Mutational analysis of an antibody Fv designed against HigA

The target is the bacterial killer suppression protein HigA.

Target sequence: MYIGYKNSKLKKICKDLKSATKVLPQNIKSDRLFVRMRDLAGFDTMADIPADPPFRLHRWLGKRQSQWTIDIQGLYRIHFVPTGEFDSDENGNPILATVSEIIIVDIGDFHDW

Starting Fv, with each chain numbered sequentially: VH: QVQLVQSGAEVKKPGSSVKVSCKASGGNVSDFILSWVRQAPGQGLEWMGWIFPEYDITNYAQKFQGRVIITADESSNTAYMELNSLKSEDTAVYYCAKLVEPVRLPSGSISGYNRYIWGQGTMVTVSS VL: DIVLTQTPLSLPVSLGDQASISCRSSQSLLRSNGNTYLHWYLQKPGQSPKLLIYKVSNRESGVPDRFSGSGSGTDFTLKISRVEAEDLGVYFCSQGGHLLSSTFGAGTKLELK

This is the structural model for those sequences.
Amino acid sequence: MYIGYKNSKLKKICKDLKSATKVLPQNIKSDRLFVRMRDLAGFDTMADIPADPPFRLHRWLGKRQSQWTIDIQGLYRIHFVPTGEFDSDENGNPILATVSEIIIVDIGDFHDW
Amino acid sequence: QVQLVQSGAEVKKPGSSVKVSCKASGGNVSDFILSWVRQAPGQGLEWMGWIFPEYDITNYAQKFQGRVIITADESSNTAYMELNSLKSEDTAVYYCAKLVEPVRLPSGSISGYNRYIWGQGTMVTVSS
Amino acid sequence: DIVLTQTPLSLPVSLGDQASISCRSSQSLLRSNGNTYLHWYLQKPGQSPKLLIYKVSNRESGVPDRFSGSGSGTDFTLKISRVEAEDLGVYFCSQGGHLLSSTFGAGTKLELK
Repeated sequence: MYIGYKNSKLKKICKDLKSATKVLPQNIKSDRLFVRMRDLAGFDTMADIPADPPFRLHRWLGKRQSQWTIDIQGLYRIHFVPTGEFDSDENGNPILATVSEIIIVDIGDFHDW
Repeated sequence: QVQLVQSGAEVKKPGSSVKVSCKASGGNVSDFILSWVRQAPGQGLEWMGWIFPEYDITNYAQKFQGRVIITADESSNTAYMELNSLKSEDTAVYYCAKLVEPVRLPSGSISGYNRYIWGQGTMVTVSS
Repeated sequence: DIVLTQTPLSLPVSLGDQASISCRSSQSLLRSNGNTYLHWYLQKPGQSPKLLIYKVSNRESGVPDRFSGSGSGTDFTLKISRVEAEDLGVYFCSQGGHLLSSTFGAGTKLELK
């Protein structure tokens, strides 16, 4: 998949060990983040992202219903939105097999969402 | 029912900057993706960038990276496009345009990010 | 960045003629999801552009069947089987790029001889 970033800070966190280590808790291994980012880049579409562990892809149901998450470790998740051109079903939900681009919008603790 | 109304025409000198406004009505500027597109006289359309204020995301065309700043102000329901270091080739009509959200319609039509609601355009002339 | 090259830039016709407009991309527009986001618009004088054909060959609702799109990879064509007066204006192709970027062709003016 093609991966964009909300800002340059998030891009550095997702690509640079020193930046990731500064923002993740000490008990979160920064290499787990890089493995998830590599796996995201390797999937062709969001339909390829497993709903089962270790990813647990799911849609956030709160105020920001367009956001999706996958697990890094513990309660820490990667938050992203579908982007690019894609198709929707009759209810307005993304057809995940057509979503080939995402934007990383946050990396953080589930408790604030 | 979103409507977009842009600021008036401007005449600028090379090296200066321009800031075009795009006021939304019938919807909140924070809730949609707003694109800026220009059209030089007798030329095609050229995408400059977009803003999605809800997520605080901007995306700029590589050609304009470093020269364009796109912002939105929720309190005035207005978006802005600022283009710096103006050159004569920046003479164009500048449009703001709302991308229509992907929605399945009862008619069976497929919605997507390929439909627009356009502002009226703002002529910017760059001459010495 | 992707460049779209349209030919011809001006197409004089008589009513009832067949018209054919070409759009060539500097790189393949085939996405990893199997879709090609190449679209055709008509801009009539004093009006905003309106979508005619999306994803190469799909007619937008309300577009007559005399309009057809075809092509793949880098080469795309819009055809009008029998030109009517309401078809006059500027036609342009566009592609939906990465992260909802867009590229537009220079346009083809369909005009009476």

All structures and binding effects described here are computed predictions, and none is an experimental measurement.

The first mutant, light-chain Leu99Gln/Leu100Lys, comes out far behind the starting template in the prediction. In the template, Leu99 rests against target Tyr2 and Gly4 and hydrogen-bonds through its backbone to target Glu101, while Leu100 covers target Gly84 and Glu85. The mutant cannot be placed reliably on HigA. Polar side chains may be poor replacements for this packing, and both leucines are retained.

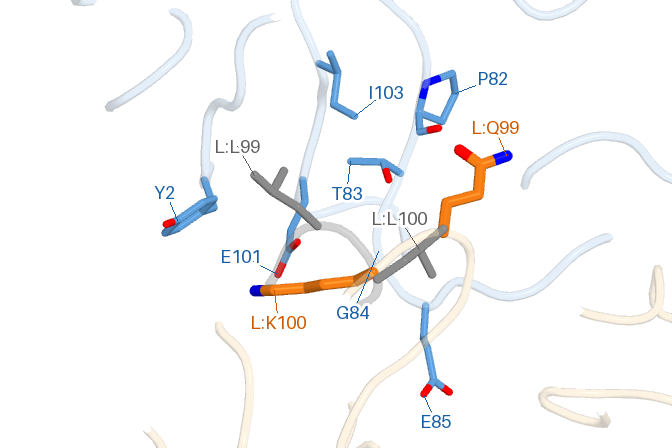
Light-chain Leu99Gln/Leu100Lys overlaid on the template pose, with old side chains gray, new ones orange, and target residues, including Tyr2, Gly84 and Glu85, blue. Each close-up shows one of several predicted models, with close polar atoms joined by dashes; the description keeps to bonds found in a majority of the models.

Heavy-chain Ile57Met/Pro102Trp greatly reduces predicted binding. Ile57 lies against target Lys6 and Ile103, whereas Pro102 only grazes target Phe86 and Ser88. No dependable complex emerges for the mutant, which is set aside. Exchanging a rigid proline for a bulky indole could reshape CDR-H3, but either mutation may be responsible.

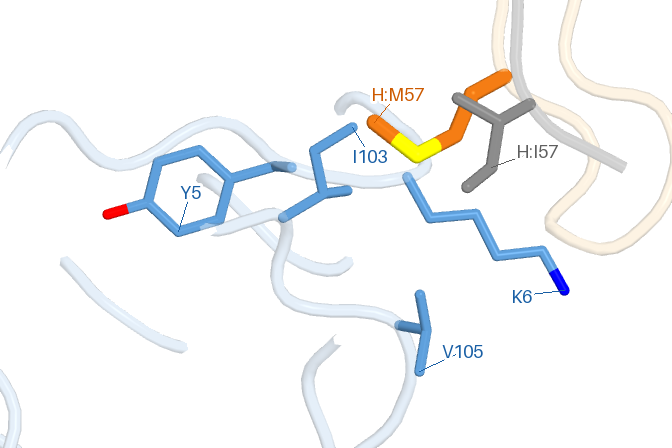
Heavy-chain Ile57Met overlaid on the template pose, near target Tyr5, Lys6, Ile103 and Val105.

With heavy-chain Leu99Arg/Ser109Glu, predicted binding is improved, and this mutant becomes the template. Neither original CDR-H3 residue has a stable target contact. Arg99 now forms a salt bridge with target Glu85, while Glu109 remains unengaged. Elsewhere, heavy-chain Asp31 gains a salt bridge to target Arg64, and heavy-chain Pro102 and Arg104 gain backbone-to-backbone hydrogen bonds with target Ser88. A positive charge beside the acidic target loop is a plausible cause, although the two mutations are not tested separately.

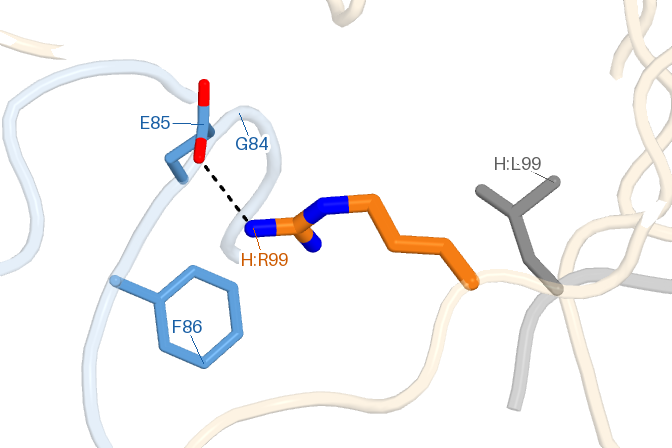
Heavy-chain Leu99Arg with target Gly84, Glu85 and Phe86.

Heavy-chain Glu101Gln comes out ahead in the prediction and is carried forward. The CDR-H3 glutamate makes only marginal contact with target Phe86 and Ser88. Glutamine settles against Phe86 and hydrogen-bonds to its backbone and to Ser88. The amide is similar in size to the carboxylate but is neutral and can donate hydrogen bonds, which probably suits a target loop already carrying Glu85, Asp87, Asp89 and Glu90.

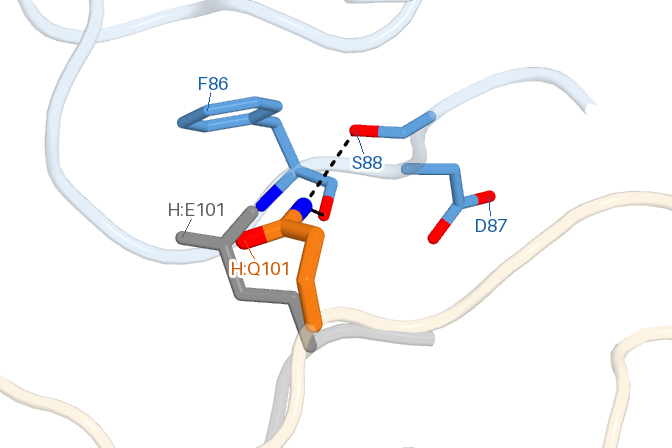
Heavy-chain Glu101Gln with target Phe86, Asp87 and Ser88.

For light-chain His98Arg/Leu99His, predicted binding is sharply reduced, so the template stands. In CDR-L3, His98 contacts target Tyr2 and Glu101 and hydrogen-bonds to the latter. Arg98 keeps only Tyr2, despite a charge that could complement the glutamate. His99 preserves the leucine's contacts and adds target Ile103 and a hydrogen bond to the target Gly4 backbone. The interaction lost at position 98, or the cost of burying a polar ring at 99, may outweigh these additions.

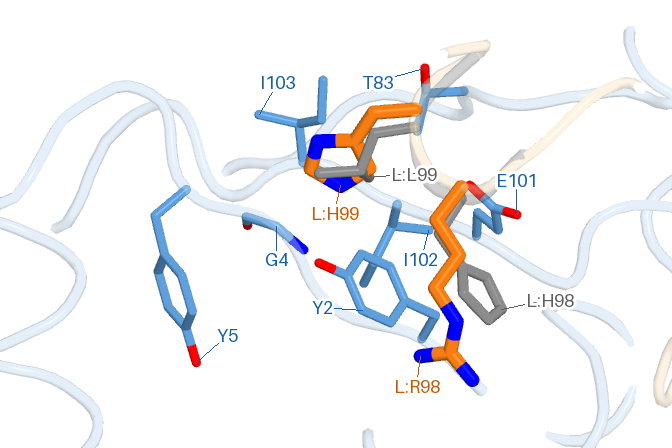
Light-chain His98Arg/Leu99His with target Tyr2, Gly4, Glu101 and Ile103.

The heavy-chain Gln101Arg/light-chain Leu100Tyr mutant falls far behind in the prediction and is not kept. In this template, Gln101 hydrogen-bonds to target Ser88 and the Phe86 backbone, and Leu100 sits against target Gly84. Both replacements are larger and might crowd this loop, but the mutant's position is too uncertain for new contacts to be assigned.

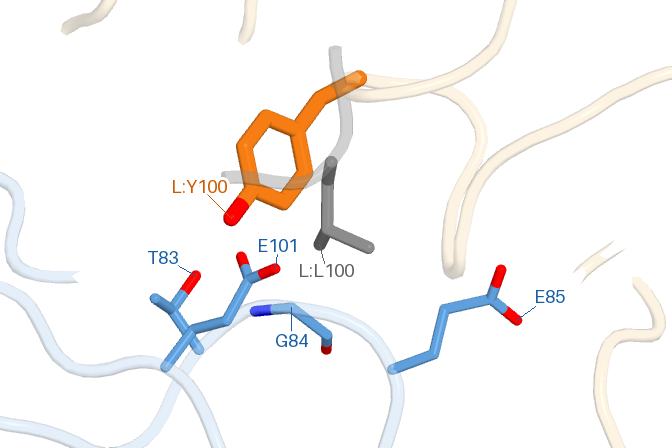
Light-chain Leu100Tyr overlaid on the template pose, near target Thr83, Gly84, Glu85 and Glu101.

Combining heavy-chain Ile57Val/light-chain Leu99Ile strongly reduces predicted binding, and neither mutation is adopted. Ile57 ordinarily meets target Lys6 and Ile103, and Leu99 meets target Tyr2, Gly4 and Glu101. The mutant yields no trustworthy binding geometry. Since valine only shortens one side chain and isoleucine moves the branch point of the other, shape seems to matter beyond hydrophobicity at one or both sites.

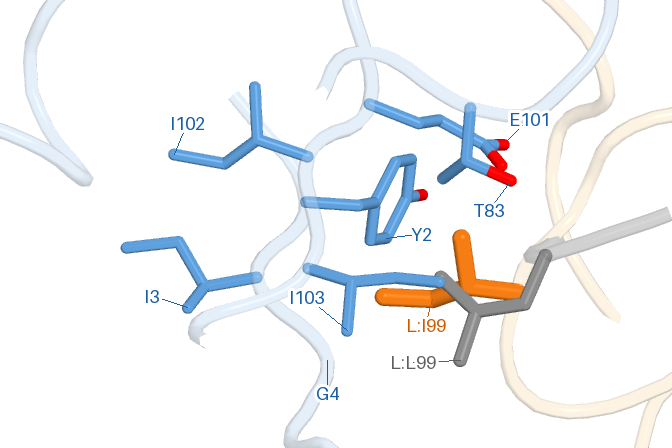
Light-chain Leu99Ile with target Tyr2, Gly4, Glu101 and Ile103.

Light-chain Gly96Ile improves predicted binding and joins the template. The CDR-L3 glycine forms a backbone hydrogen bond to target Glu85, whereas isoleucine packs against that residue instead. Heavy-chain Ile57 loses its contact with target Lys6, and light-chain Ser32 loses its packing and hydrogen bond with target Asp44. Filling space beside Glu85 appears to be worth more than these interactions.

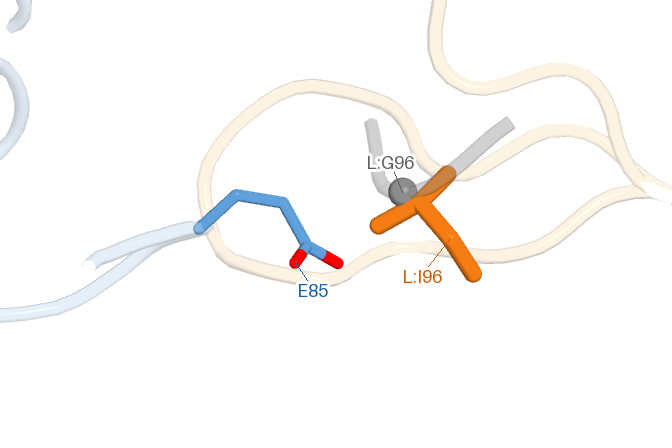
Light-chain Gly96Ile with target Glu85.

Heavy-chain Asn28Tyr/light-chain His98Tyr comes out behind the updated template in the prediction and is dropped. Asn28, in CDR-H1, brushes target Arg64, and Tyr28 has no persistent partner. Tyr98 still lies against target Tyr2 and Glu101 but lacks the histidine's hydrogen bond. Arginine at this position also lacks it, suggesting that the bond is useful, although both substitutions come with a second mutation.

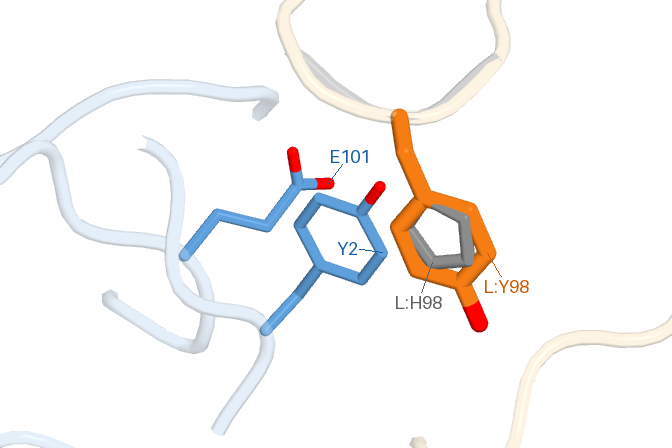
Light-chain His98Tyr with target Tyr2 and Glu101.

In the heavy-chain Tyr55Glu/light-chain Leu100Trp mutant, predicted binding is greatly reduced. Tyr55, in CDR-H2, lies across target Gln65, Gln67 and Val81 and hydrogen-bonds to the Ser66 backbone. Glu55 gives up Gln65 but hydrogen-bonds to target Lys6, Ser66 and Gln67. Leu100 here contacts target Gly84 and Glu85, whereas Trp100 leaves Glu85, spreads over Thr83, Gly84 and Phe86, and bonds to the Gly84 backbone. Light-chain Ser32 and Asn33 also gain hydrogen bonds to target Asp44 and Thr98. These contacts do not readily explain the decline, and the template is retained.

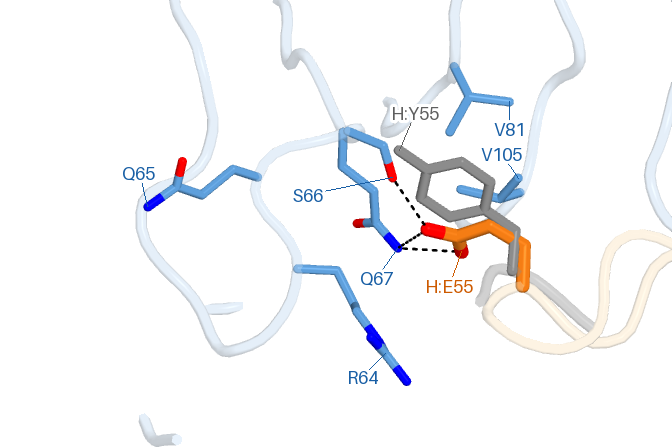
Heavy-chain Tyr55Glu with target Gln65, Ser66, Gln67 and Val81.

Heavy-chain Asn28Asp/Ile57Tyr lands far behind in the prediction and is discarded. Asp28 loses the asparagine's faint contact with target Arg64 and forms no salt bridge. Tyr57 keeps the isoleucine's contact with target Ile103 and also reaches target Lys6, but light-chain Leu99 loses the contact it makes with Ile103 in this template. The larger ring may disturb how the two chains share that hydrophobic residue.

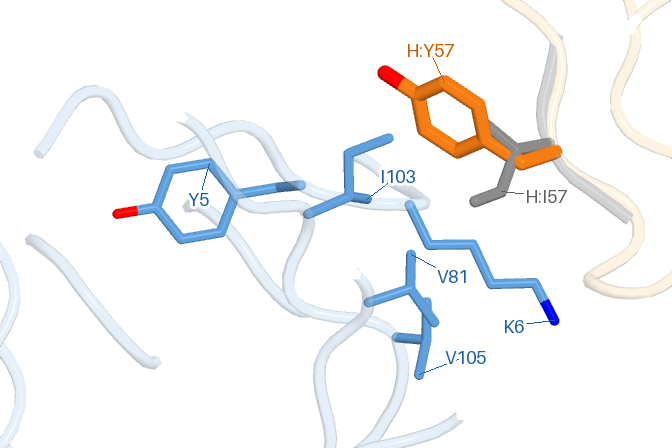
Heavy-chain Ile57Tyr with target Lys6, Val81, Ile103 and Val105.

Heavy-chain Gln101Arg/light-chain Leu100Tyr, now made on the template containing light-chain Ile96, again greatly reduces predicted binding and is not kept. Arg101 stays against target Phe86, but the hydrogen bond moves from the Phe86 backbone to that of Gly84. Tyr100 retains target Gly84 and loses Glu85. Heavy-chain Tyr55 also loses its bond to target Ser66. New hydrogen bonds from light-chain Ser32 and Asn33 to target Asp44 and Thr98 apparently do not compensate.

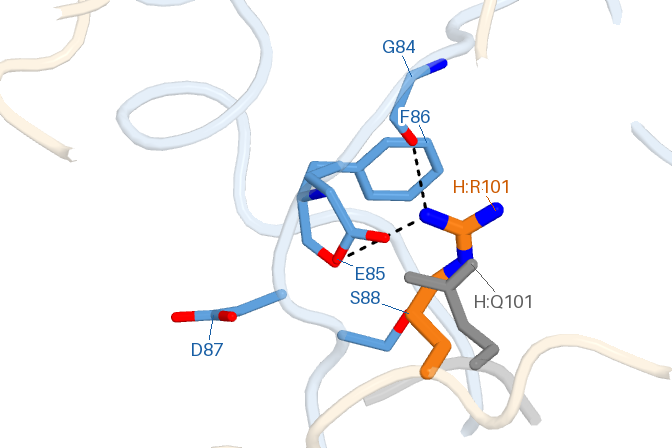
Heavy-chain Gln101Arg with target residues Gly84 through Ser88.

Light-chain Glu60Asp leaves predicted binding essentially unchanged, and the template keeps Glu60. Neither residue at this CDR-L2 position engages the target consistently, so shortening the side chain while preserving its charge would be expected to matter little.

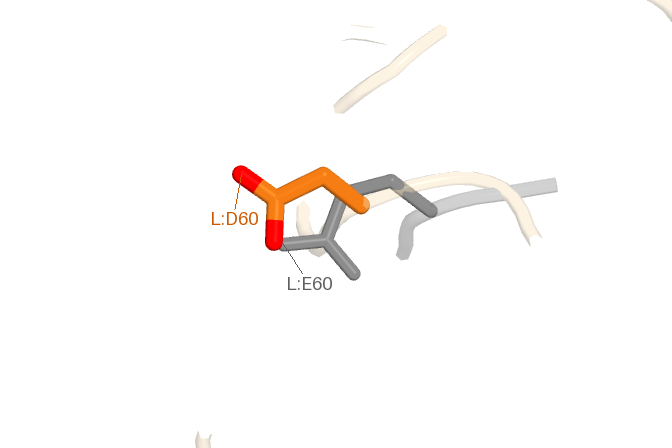
Light-chain Glu60Asp, with no target residue near enough to be drawn.

On its own, light-chain Leu100Tyr comes out far behind in the prediction. Leucine contacts target Gly84 and Glu85, but tyrosine contacts only Gly84. Heavy-chain Ile57 regains target Lys6, and light-chain Asn33 and Tyr37 gain hydrogen bonds to the backbones of target Thr98 and Glu85. This mutation is nonetheless sufficient for a large loss, perhaps because a flat ring fits the loop less closely, so the earlier pairings reveal little about heavy-chain Arg101 itself. Leucine stays.

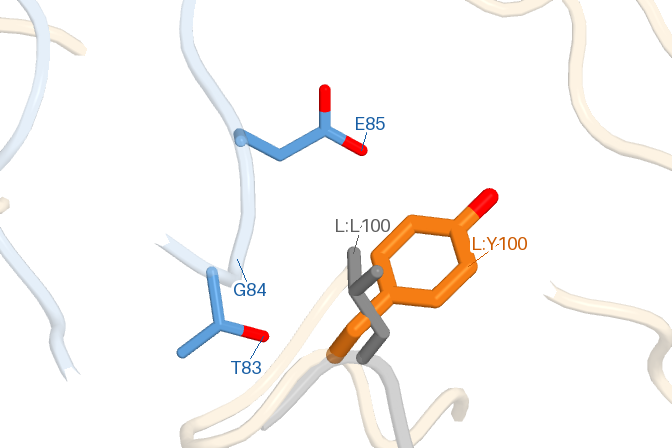
Light-chain Leu100Tyr with target Thr83, Gly84 and Glu85.

With heavy-chain Tyr55Arg, predicted binding is much reduced and the template is retained. Arginine keeps target Gln65 and Val81 and hydrogen-bonds to the Gln65 backbone, but it lacks the tyrosine's contact with Gln67 and bond to Ser66. Light-chain Asn33 picks up target Ser100. Together with the glutamate mutant, this suggests that a neutral aromatic ring suits the patch better than a flexible side chain of either charge.

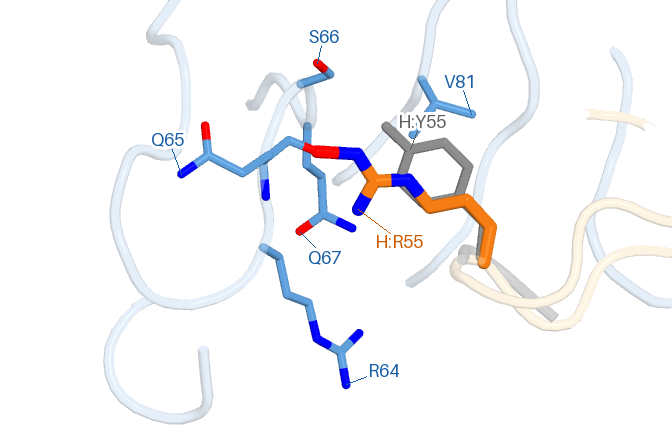
Heavy-chain Tyr55Arg with target Arg64, Gln65, Ser66, Gln67 and Val81.

Heavy-chain Asn28Phe/light-chain Leu100Ile trails the template by a wide margin in the prediction and is set aside. Phe28 does not maintain the asparagine's slight contact with target Arg64, and Ile100 touches target Gly84 but no longer Glu85. Isoleucine, tyrosine and tryptophan thus all lose the same contact, which points to a need for leucine's shape, although a contribution from Phe28 cannot be excluded.

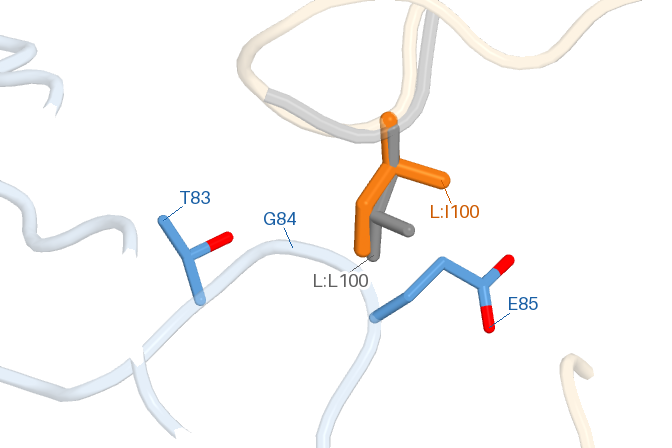
Light-chain Leu100Ile with target Thr83, Gly84 and Glu85.

Heavy-chain Ser30Gly comes out about level in the prediction and is not adopted. Serine and glycine at this CDR-H1 position both only skim target Arg64, so the hydroxyl probably contributes little.

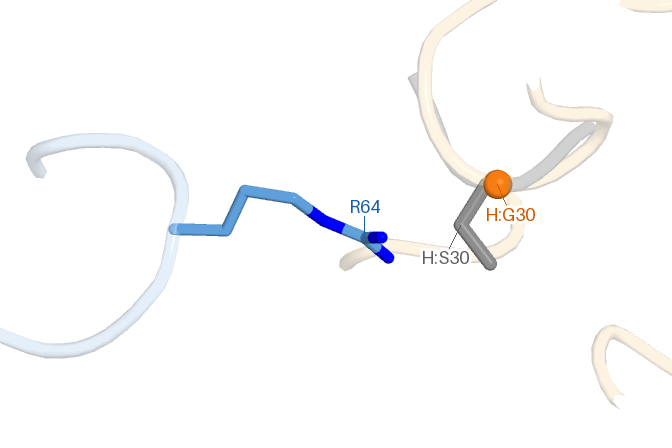
Heavy-chain Ser30Gly with target Arg64.

The best design carries heavy-chain Leu99Arg/Glu101Gln/Ser109Glu and light-chain Gly96Ile. Its predicted binding is greatly improved over the starting Fv, and its interface is modelled with confidence.

Final sequence: VH: QVQLVQSGAEVKKPGSSVKVSCKASGGNVSDFILSWVRQAPGQGLEWMGWIFPEYDITNYAQKFQGRVIITADESSNTAYMELNSLKSEDTAVYYCAKRVQPVRLPSGEISGYNRYIWGQGTMVTVSS VL: DIVLTQTPLSLPVSLGDQASISCRSSQSLLRSNGNTYLHWYLQKPGQSPKLLIYKVSNRESGVPDRFSGSGSGTDFTLKISRVEAEDLGVYFCSQIGHLLSSTFGAGTKLELK

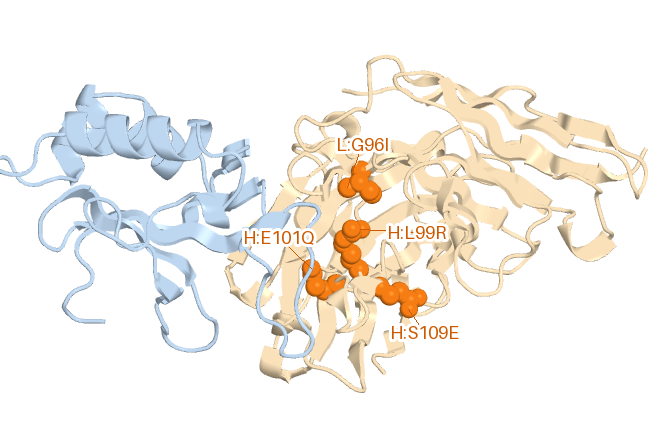
The final complex, with the target pale blue, the Fv pale orange and side chains that differ from the start as orange spheres.

The predictions favor a binder that complements the acidic target loop from Gly84 to Glu90. Around target Glu85, this means a positive side chain at heavy-chain 99, with packing from light-chain Ile96, Leu100 and Tyr37 and heavy-chain Tyr113. A neutral amide is preferred to an acid at heavy-chain 101, beside target Phe86. Heavy-chain Pro102 and Arg104 pair with the target Ser88 backbone, and Arg104 also forms a salt bridge with target Asp87.

On the neighboring strands, the predictions favor an aromatic ring at heavy-chain 55, isoleucine at heavy-chain 57 and leucine at light-chain 99 around target Ile103, and a hydrogen-bonding histidine at light-chain 98. Further salt bridges link light-chain Arg31 to target Glu101, and heavy-chain Asp31 and Glu74 to target Arg64.

The clearest substitutions to avoid are tyrosine at light-chain 100 and arginine at heavy-chain 55. Evidence from double mutants also argues against altering heavy-chain Ile57 or light-chain residues 98 to 100, even conservatively. At these sites, additional contacts are no assurance of better predicted binding.